A binder for the DUF493 domain-containing protein from Cytophagales faces a surface of mixed chemistry. The site's strands and adjoining loops display leucine, valine and methionine alongside lysines and a glutamate, so covering the nonpolar groups risks stripping water from charged ones.

Target sequence: MDQSTDSFKEKLDNTHSFPTLYVFKFIVKPDQVNEIEKLFPKHEVTQKSSSGGKYVSTTVKIMAASSQEIIDHYQEAAKIEGIISL

Starting binder, a nanobody: QVQLQESGGGLVQAGGSLRLSCAASAASGSIEIMGWYRQAPGKERAAAAAATNEGLTYAADSVKGRFTISRDNAKNTVYLQMNSLKPEDTAVYYCAAILEYDPLNRYWGQGTQVTVSS

Predicted complex (target, then binder):
């Protein structure tokens, strides 16, 4: 059965009570890190280079107020061309 | 994985203070976040405060300004200083860790009871 946004939200709600700590990891190109920073303006975005500097692994750590907040962040991030959400 | 051991809970009068400690052992990687959740009677477990391995801290609105978290990365230990305690802070406090390689999971301690009397 393929996963959907509703299925992911249900899993988050079943495994967490809010507020809860959550870690996002995204793979982007170096010139896209500022787009990640714009999505998380109150949080630090940390970076590691990968693939000889062609890509960057970004990590954002938040205290999320709801499962919808987490999903909203993924949906906004998905607009970034070529992003991989881990 | 990781084992977490809490200490420092107990009974205290309203307005008092307690300090909780949590030590992580057997960690199989970097611990991205260490922090504290609490579960009050009849309520679900929810995050209270946390510290990242980079030194950033978070606190829930309900405890902001009263609880201070600190983290000693060399010892894999997190401390929660709880001041101006209220009866509403009565809960089991659970240490939690999120590991770098498995960010969707939380590892939990056994919990320590904090009881704040009027």
């Amino acid at each position: 059965m393929d996963q959907s946004t509703d299925s992911f939200k249900e899993k988050l709600d079943n495994t967490h009570s809010f507020p809860t700590l959550y870690v996002f990891k995204f793979i982007v190109k170096p010139d896209q890190v500022n787009e990640i920073e714009k999505l998380f303006p109150k949080h630090e975005v940390t970076q590691k280079s990968s693939s000889g500097g062609k890509y960057v692994s970004t990590t954002v750590k938040i205290m999320a107020a709801s499962s919808q907040e987490i999903i909203d962040h993924y949906q906004e991030a998905a607009k970034i061309e070529g992003i991989i959400s881990l | 994985q990781v084992q977490l051991q809490e200490s420092g809970g107990g009974l205290v009068q309203a307005g008092g203070s307690l300090r909780l400690s949590c030590a992580a052992s057997a960690a199989s990687g970097s611990i991205e976040i260490m922090g504290w959740y609490r579960q009050a009677p009849g309520k679900e477990r929810a995050a209270a405060a946390a510290a990242t391995n980079e030194g950033l801290t978070y606190a829930a609105d309900s405890v902001k300004g009263r609880f201070t978290i600190s983290r000693d990365n060399a010892k894999n230990t997190v401390y929660l200083q709880m001041n101006s305690l209220k009866p509403e802070d009565t809960a089991v406090y659970y240490c939690a860790a999120i590991l770098e390689y498995d960010p969707l999971n939380r590892y939990w301690g056994q919990g320590t009871q904090v009881t704040v009397s009027s």

All structures and all effects on binding here are computed, not measured. Numbering runs sequentially along each chain rather than by an antibody scheme. Substitutions are always in the binder, and each variant is compared with the parent sequence, the best design so far, which stays in place until a variant improves on it.

Problem. What do glutamate 100 to aspartate and arginine 106 to threonine do to affinity?

Solution. They sharply reduce predicted affinity. In the parent's CDR3 loop, Glu100 forms a salt bridge with target Lys48, while Arg106 lies against target His16 and hydrogen bonds to the Leu21 backbone. Shorter side chains may fail to reach these partners, but the variant has no reliable binding pose to inspect.

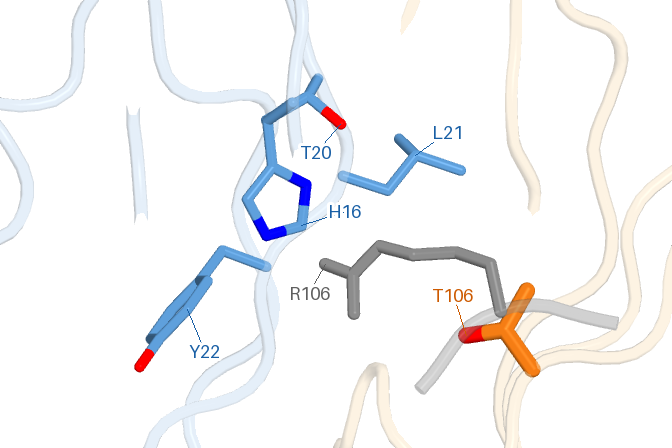
Arginine 106 to threonine, overlaid on the parent's pose, with the old side chain gray, the new one orange and target His16, Thr20, Leu21 and Tyr22 blue. The close-ups each come from a single predicted structure, whose polar contacts are dashed; some don't hold up in repeat predictions, and the text doesn't count them.

Problem. Does the variant with isoleucine 33 to valine and arginine 106 to leucine enhance binding?

Solution. No, predicted binding falls steeply. Ile33 in CDR1 touches target Leu21, Val23 and Lys61. Valine offers less nonpolar surface, and leucine lacks arginine's hydrogen-bonding groups. Either could explain why no convincing complex emerges.

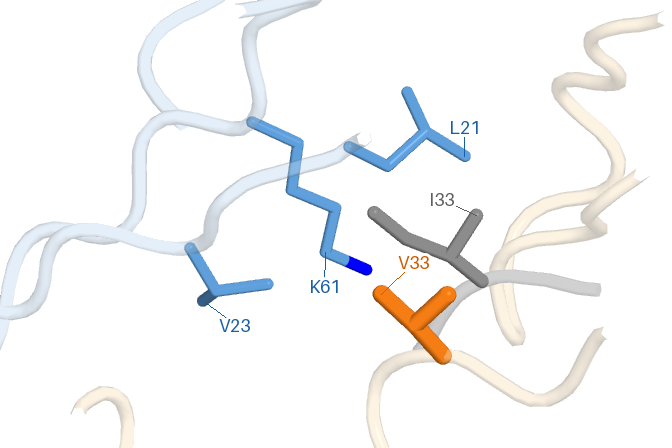
Isoleucine 33 to valine beside target Leu21, Val23 and Lys61.

Problem. Is isoleucine 98 to leucine, with arginine 106 to proline, an upgrade?

Solution. No, it is a large predicted downgrade, and the binder's placement becomes uncertain. Ile98 in CDR3 rests on target Leu21 and Val23. Leucine branches differently, while proline restricts the backbone and removes its amide hydrogen, so the pair may distort the loop.

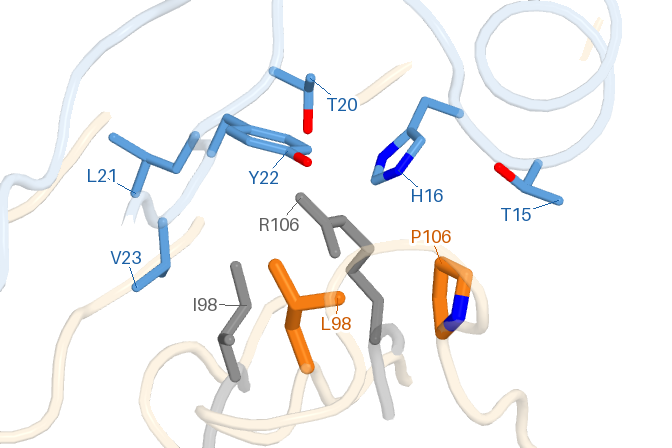
Isoleucine 98 to leucine and arginine 106 to proline near target His16, Leu21 and Val23.

Problem. How does the variant with serine 30 to threonine and tyrosine 58 to leucine fare against the parent sequence?

Solution. It is predicted to fare far better, and both substitutions carry forward. Tyr58 in CDR2 contacts target His43, Lys61 and Met63 and hydrogen bonds to the Lys61 backbone. Leucine gives up that bond and settles among target Leu21, Lys61, Ile62 and Met63. Binder position 30 makes no lasting contact before or after, so a better nonpolar fit at 58 is the likelier cause, though it is not tested alone.

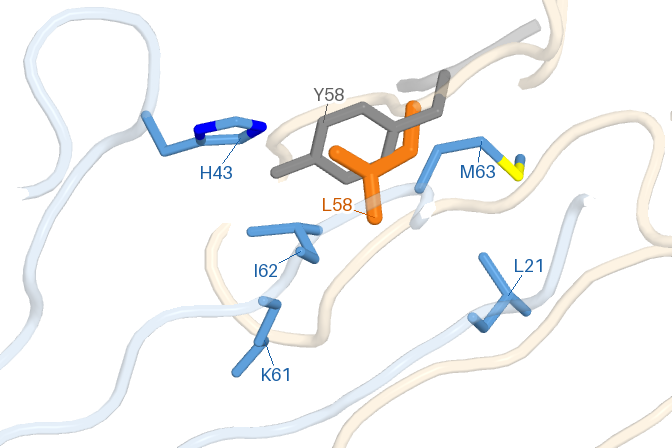
Tyrosine 58 to leucine among target Leu21, His43, Lys61, Ile62 and Met63.

Problem. Judge glutamate 32 to glycine with proline 103 to histidine: does binding drop?

Solution. No, predicted binding climbs, and this becomes the parent sequence. Glu32 in CDR1 bridges to target Lys25 and Lys61, whereas glycine bonds to Lys61 through its backbone. Binder Glu100 appears to compensate, gaining a salt bridge to Lys61 and a backbone hydrogen bond to Lys25. His103 in CDR3 keeps proline's contacts with target Val23 and Lys25 and adds Leu86. Some packing by binder Ile33, Leu56 and Leu58 is lost, and credit for the net gain cannot be divided.

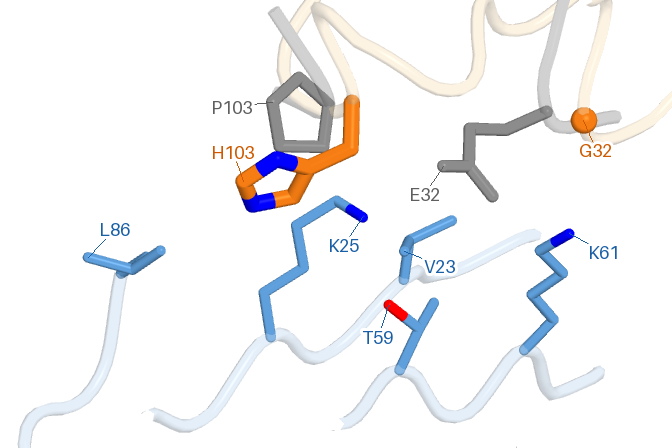
Glutamate 32 to glycine and proline 103 to histidine near target Val23, Lys25, Lys61 and Leu86.

Problem. What happens to affinity with glycine 32 to alanine and arginine 106 to tyrosine?

Solution. Predicted affinity is about unchanged, so the parent stays. Ala32 loses the hydrogen bond to target Lys61. Tyr106 keeps the bond to the target's Leu21 backbone and adds packing against His16 and Leu21. Gains and losses may cancel.

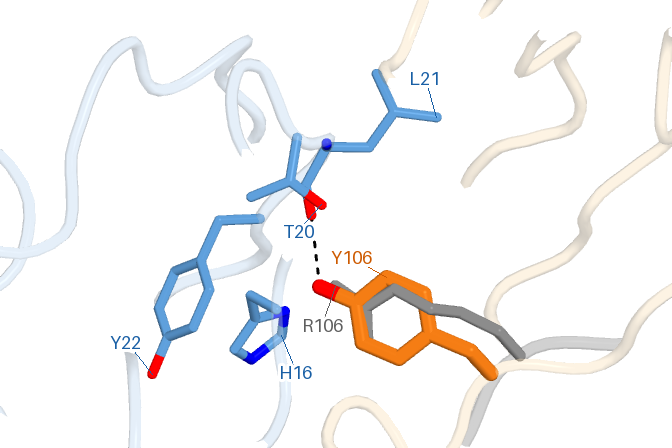
Arginine 106 to tyrosine beside target His16 and Leu21.

Problem. Do threonine 52 to tyrosine and leucine 58 to methionine enhance binding?

Solution. No, they greatly reduce predicted binding and leave no trustworthy pose. In CDR2, Thr52 lies against target Lys61, and Leu58 against target Ile62 and Met63. A bulky ring may crowd the lysine, or flexible methionine may fit less snugly than leucine.

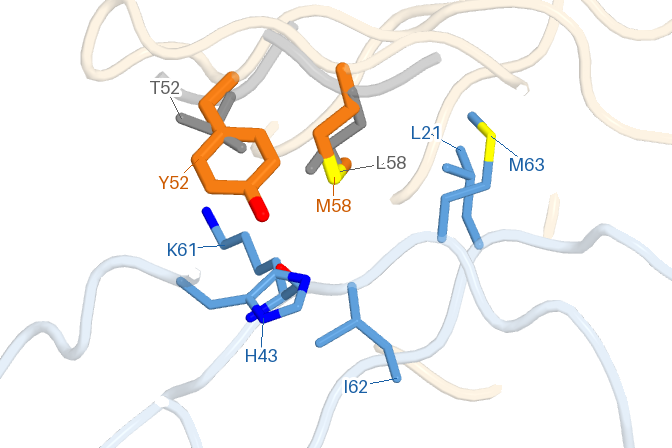
Threonine 52 to tyrosine and leucine 58 to methionine near target Lys61, Ile62 and Met63.

Problem. Are isoleucine 33 to threonine and isoleucine 98 to lysine an upgrade?

Solution. No, the computed result is a severe downgrade, with no well-defined complex. Binder Ile33 and Ile98 cover target Lys61 and Val23, respectively. Burying a hydroxyl or a charge in place of hydrocarbon costs hydration, which these contacts probably cannot repay.

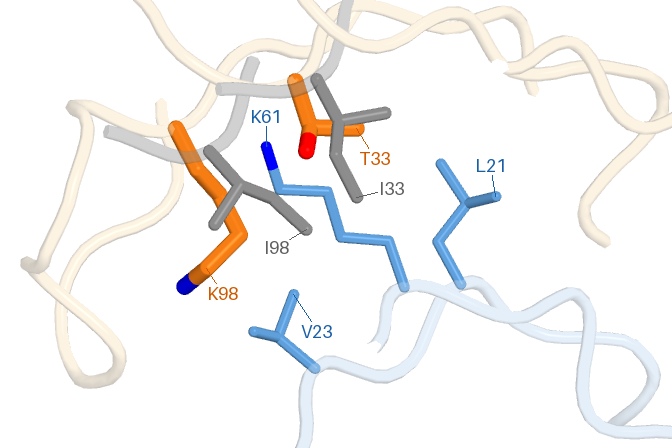
Isoleucine 33 to threonine and isoleucine 98 to lysine, overlaid on the parent's pose near target Leu21, Val23 and Lys61.

Problem. How does glycine 32 to proline, with leucine 56 to aspartate, compare with the parent sequence?

Solution. It fares worse in the prediction. Leu56 in CDR2 only grazes target Glu44 and Lys61, but aspartate brings a negative charge close to that glutamate, where repulsion is likely. Pro32 leans on target Lys61 without glycine's hydrogen bond, and binder Glu100 moves its salt bridge from Lys61 to target Lys25. Either substitution could contribute.

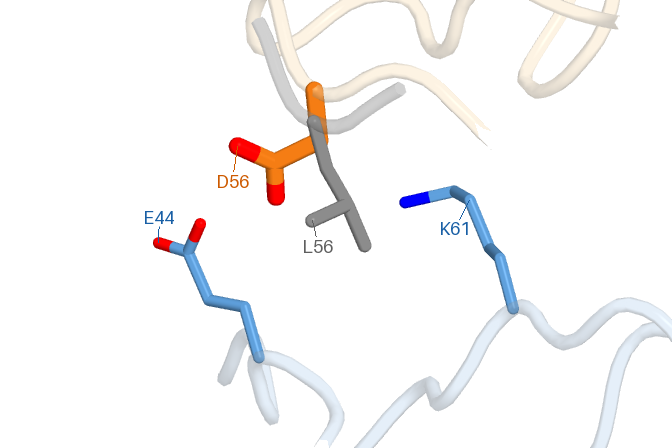
Leucine 56 to aspartate beside target Glu44 and Lys61.

Problem. Consider isoleucine 98 to valine with glutamate 100 to arginine: does binding drop?

Solution. Yes, predicted binding drops heavily, and the pose is unresolved. Binder Glu100 engages target Lys25 and Lys61, so arginine would put a positive charge among positive charges. Valine may also reach target Val23 less well than Ile98 does.

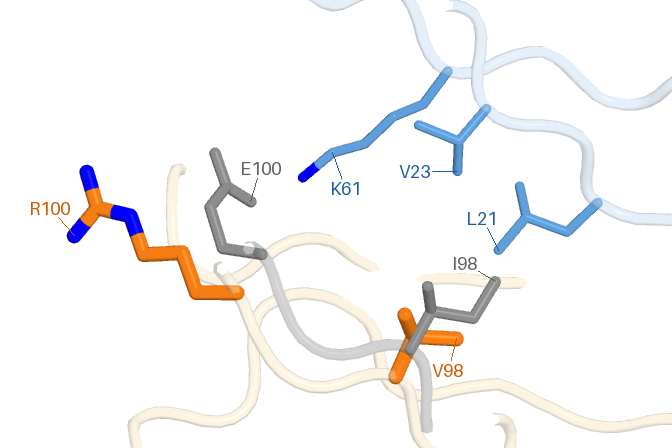
Isoleucine 98 to valine and glutamate 100 to arginine near target Leu21, Val23 and Lys61.

Problem. What do leucine 58 to phenylalanine and glutamate 100 to tyrosine do to affinity?

Solution. They lower computed affinity greatly. Tyrosine cannot replace the salt bridge to target Lys61, and a rigid phenyl ring may not fit where leucine meets target Ile62 and Met63. No dependable structure is available to check either idea.

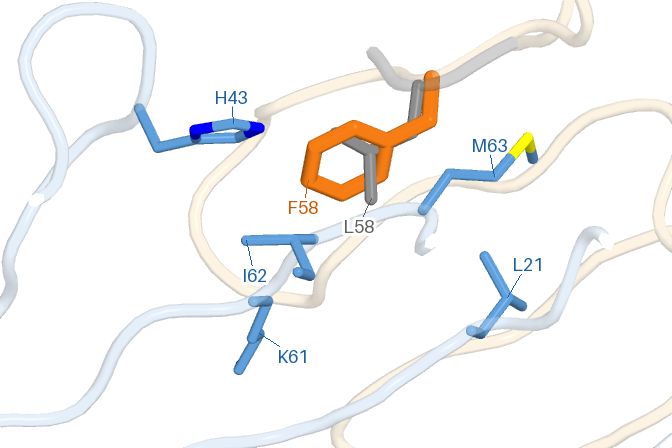
Leucine 58 to phenylalanine near target Leu21, Ile62 and Met63.

Problem. Does the variant with isoleucine 33 to tyrosine and leucine 58 to tyrosine enhance binding?

Solution. No, modelled binding is much weaker, and the binder finds no clear seat. The variant restores the starting ring beside target Met63 and adds another where Ile33 meets target Lys61. The starting design does dock with Tyr58, so crowding at 33 may add to the damage.

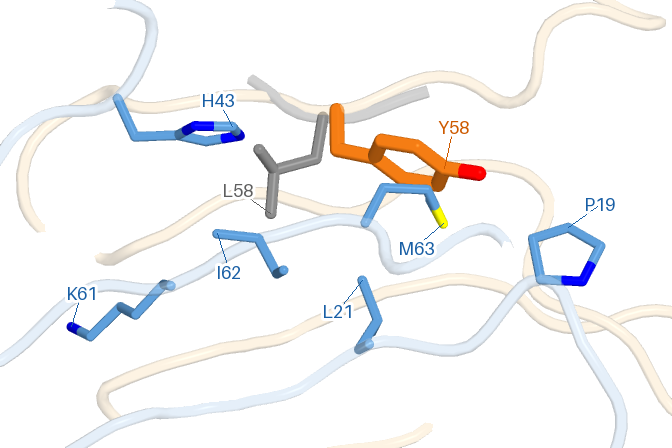
Leucine 58 to tyrosine, overlaid on the parent's pose near target His43, Lys61 and Met63.

Problem. Is glutamate 54 to tyrosine, with histidine 103 to valine, an upgrade?

Solution. No, a major downgrade is predicted. Glu54 in CDR2 touches target Glu44 and Thr46 and pairs with Lys61, while binder His103 spans target Val23, Lys25 and Leu86. Tyrosine trades charge for bulk and valine has less reach, but the pose is too uncertain to show which matters.

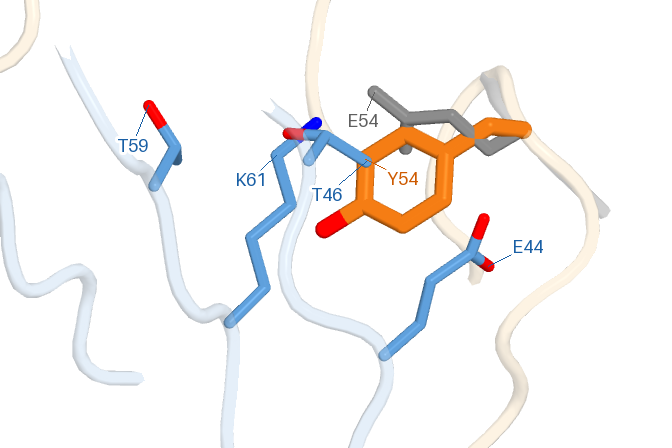
Glutamate 54 to tyrosine, overlaid on the parent's pose near target Glu44, Thr46 and Lys61.

Problem. How does the variant with histidine 103 to proline and arginine 106 to glutamine fare?

Solution. It is predicted to fare far worse than the parent sequence. Pro103 retains target Val23 and Lys25 but misses Leu86, and Gln106 loses the bond to the target's Leu21 backbone. Binder Gly32 also loses its bond to target Lys61, and Ile98 its packing against Val23, suggesting a wider loosening.

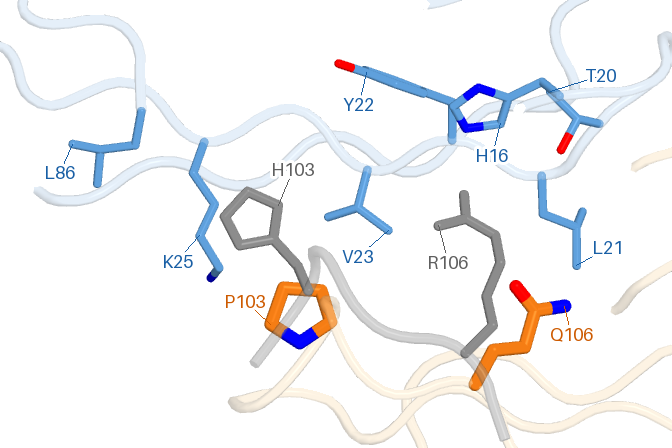
Histidine 103 to proline and arginine 106 to glutamine near target Leu21, Val23, Lys25 and Leu86.

Problem. Judge glycine 32 to arginine with alanine 59 to isoleucine: does binding drop?

Solution. Yes, predicted binding drops a long way, and the binder adopts a different pose. Gly32's bond to target Lys61 is gone, and arginine merely brushes target Gly82, Ile83 and Ile84. Position 59 in CDR2 loses its faint contact with target Met63. A large cation beside Lys61 may drive the move.

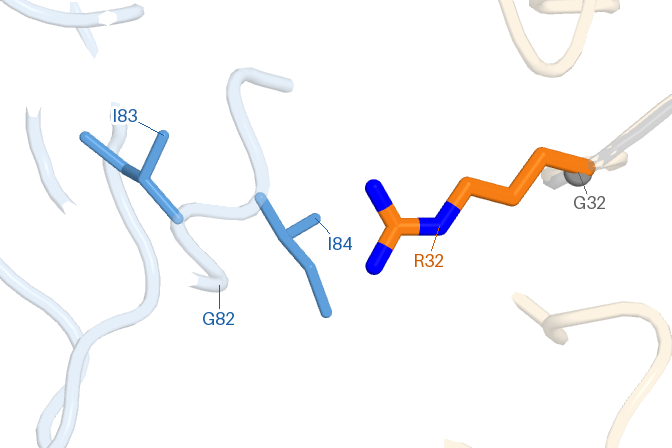
Glycine 32 to arginine near target Gly82, Ile83 and Ile84, with the parent overlaid on the new pose.

Problem. What effect do glutamate 54 to threonine and leucine 56 to arginine have on affinity?

Solution. They raise predicted affinity, and both enter the parent sequence. Glu54 pairs with target Lys61 but also sits against target Glu44, a like charge. Threonine surrenders the salt bridge and hydrogen bonds to that glutamate, while Arg56 lies against it more fully than leucine does. The pair probably suits this acidic spot better, although arginine shows no salt bridge. Binder Leu58 also regains target Leu21 and Lys61, and binder Tyr101 meets target Lys48.

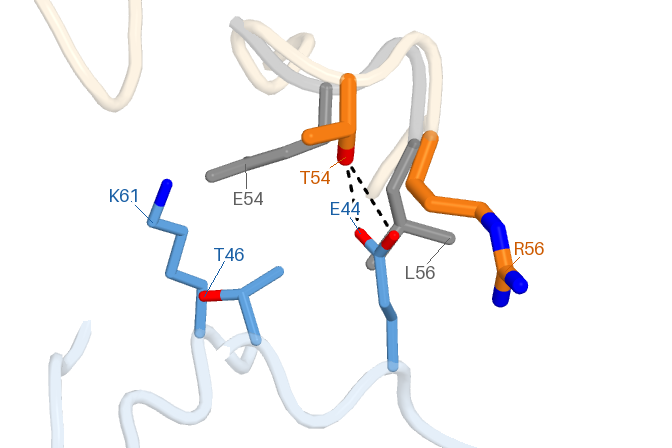
Glutamate 54 to threonine and leucine 56 to arginine near target Glu44, Thr46 and Lys61.

Problem. Do threonine 54 to arginine and tyrosine 101 to aspartate enhance binding?

Solution. No, predicted binding is essentially unaltered, and neither is kept. Arg54 replaces the hydrogen bond to target Glu44 with a salt bridge and reaches Thr46. However, Asp101 in CDR3 scarcely meets target Lys48, and binder Leu58 slips off target Leu21, perhaps offsetting the gain.

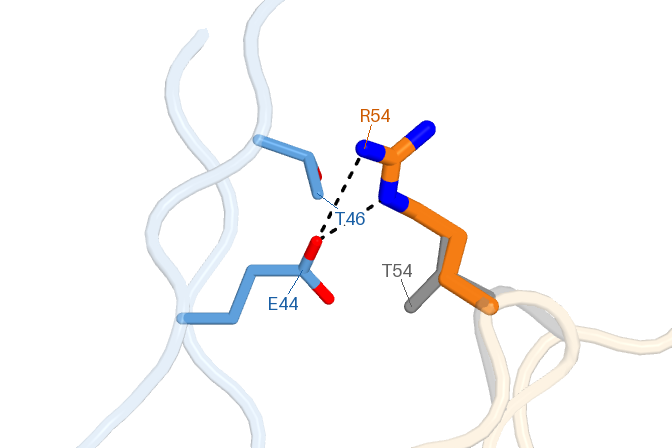
Threonine 54 to arginine beside target Glu44 and Thr46.

Problem. Are leucine 58 to tyrosine and histidine 103 to proline an upgrade?

Solution. No, these reversions are a large predicted downgrade. Tyr58 recovers target His43 and the bond to the Lys61 backbone but abandons Leu21. Pro103 keeps target Val23 while losing Lys25 and Leu86. As in the other return to Pro103, binder Gly32 and Ile98 lose contacts too, hinting that histidine helps seat the loops.

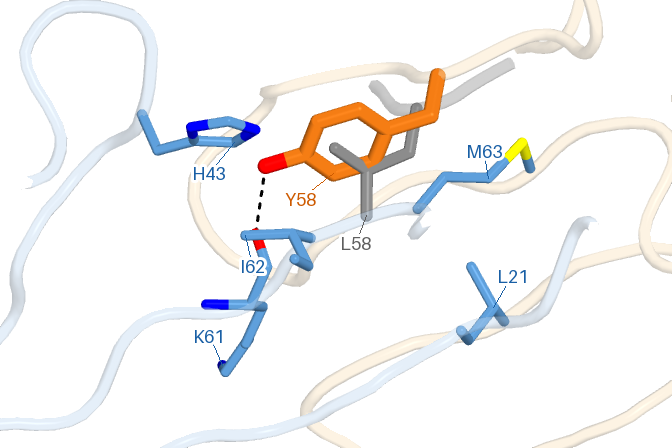
Leucine 58 to tyrosine among target Leu21, His43, Lys61, Ile62 and Met63.

Problem. Assess glycine 32 to serine with asparagine 53 to aspartate: does binding drop?

Solution. No, predicted binding holds about steady, and the parent is retained. Ser32 keeps the backbone bond to target Lys61 and adds a side-chain bond, while Asp53 in CDR2 turns a hydrogen bond with that lysine into a salt bridge. Binder Glu100 switches its salt bridge to target Lys25, and binder Tyr101 leaves target Lys48. The new contacts seem mainly to replace old ones.

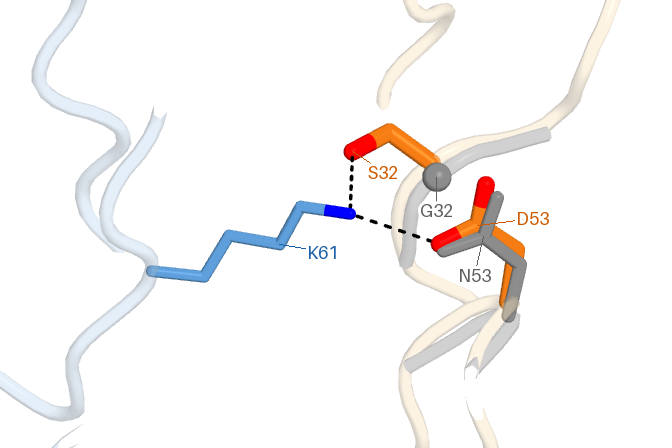
Glycine 32 to serine and asparagine 53 to aspartate beside target Lys61.

The best design overall carries serine 30 to threonine, glutamate 32 to glycine, glutamate 54 to threonine, leucine 56 to arginine, tyrosine 58 to leucine and proline 103 to histidine. Its interface is modelled with confidence, and it is predicted to bind far better than the starting design.

Final sequence: QVQLQESGGGLVQAGGSLRLSCAASAASGTIGIMGWYRQAPGKERAAAAAATNTGRTLAADSVKGRFTISRDNAKNTVYLQMNSLKPEDTAVYYCAAILEYDHLNRYWGQGTQVTVSS

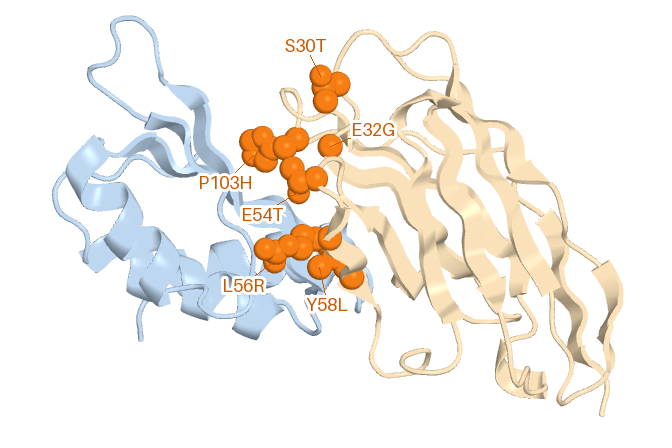
The final complex, with the target pale blue, the binder pale orange and side chains that differ from the start as orange spheres.

The predictions favor a binder that covers target Leu21, Val23, Ile62 and Met63 with moderately sized nonpolar groups, notably Leu58 and Ile98, and keeps Ile33 against target Lys61. That lysine also takes polar partners: the backbone of a small binder residue at 32, asparagine or aspartate at 53, and Glu100. Near target Glu44, they favor a hydrogen-bond donor at binder position 54 together with Arg56. In CDR3, they favor His103 reaching target Leu86, and arginine or tyrosine at 106 bonding to the target's Leu21 backbone. The binder's framework residues Tyr37, Glu44 and Ala47 hold the target's Ser17 to Leu21 stretch, though no variant tests them.

The predictions disfavor aromatic rings at binder positions 33, 52, 54 and 58, polar replacements for the isoleucines, a return to proline at 103, positive charge at 32 or 100, and negative charge at 56. Because every variant pairs substitutions, each single-position preference remains an inference.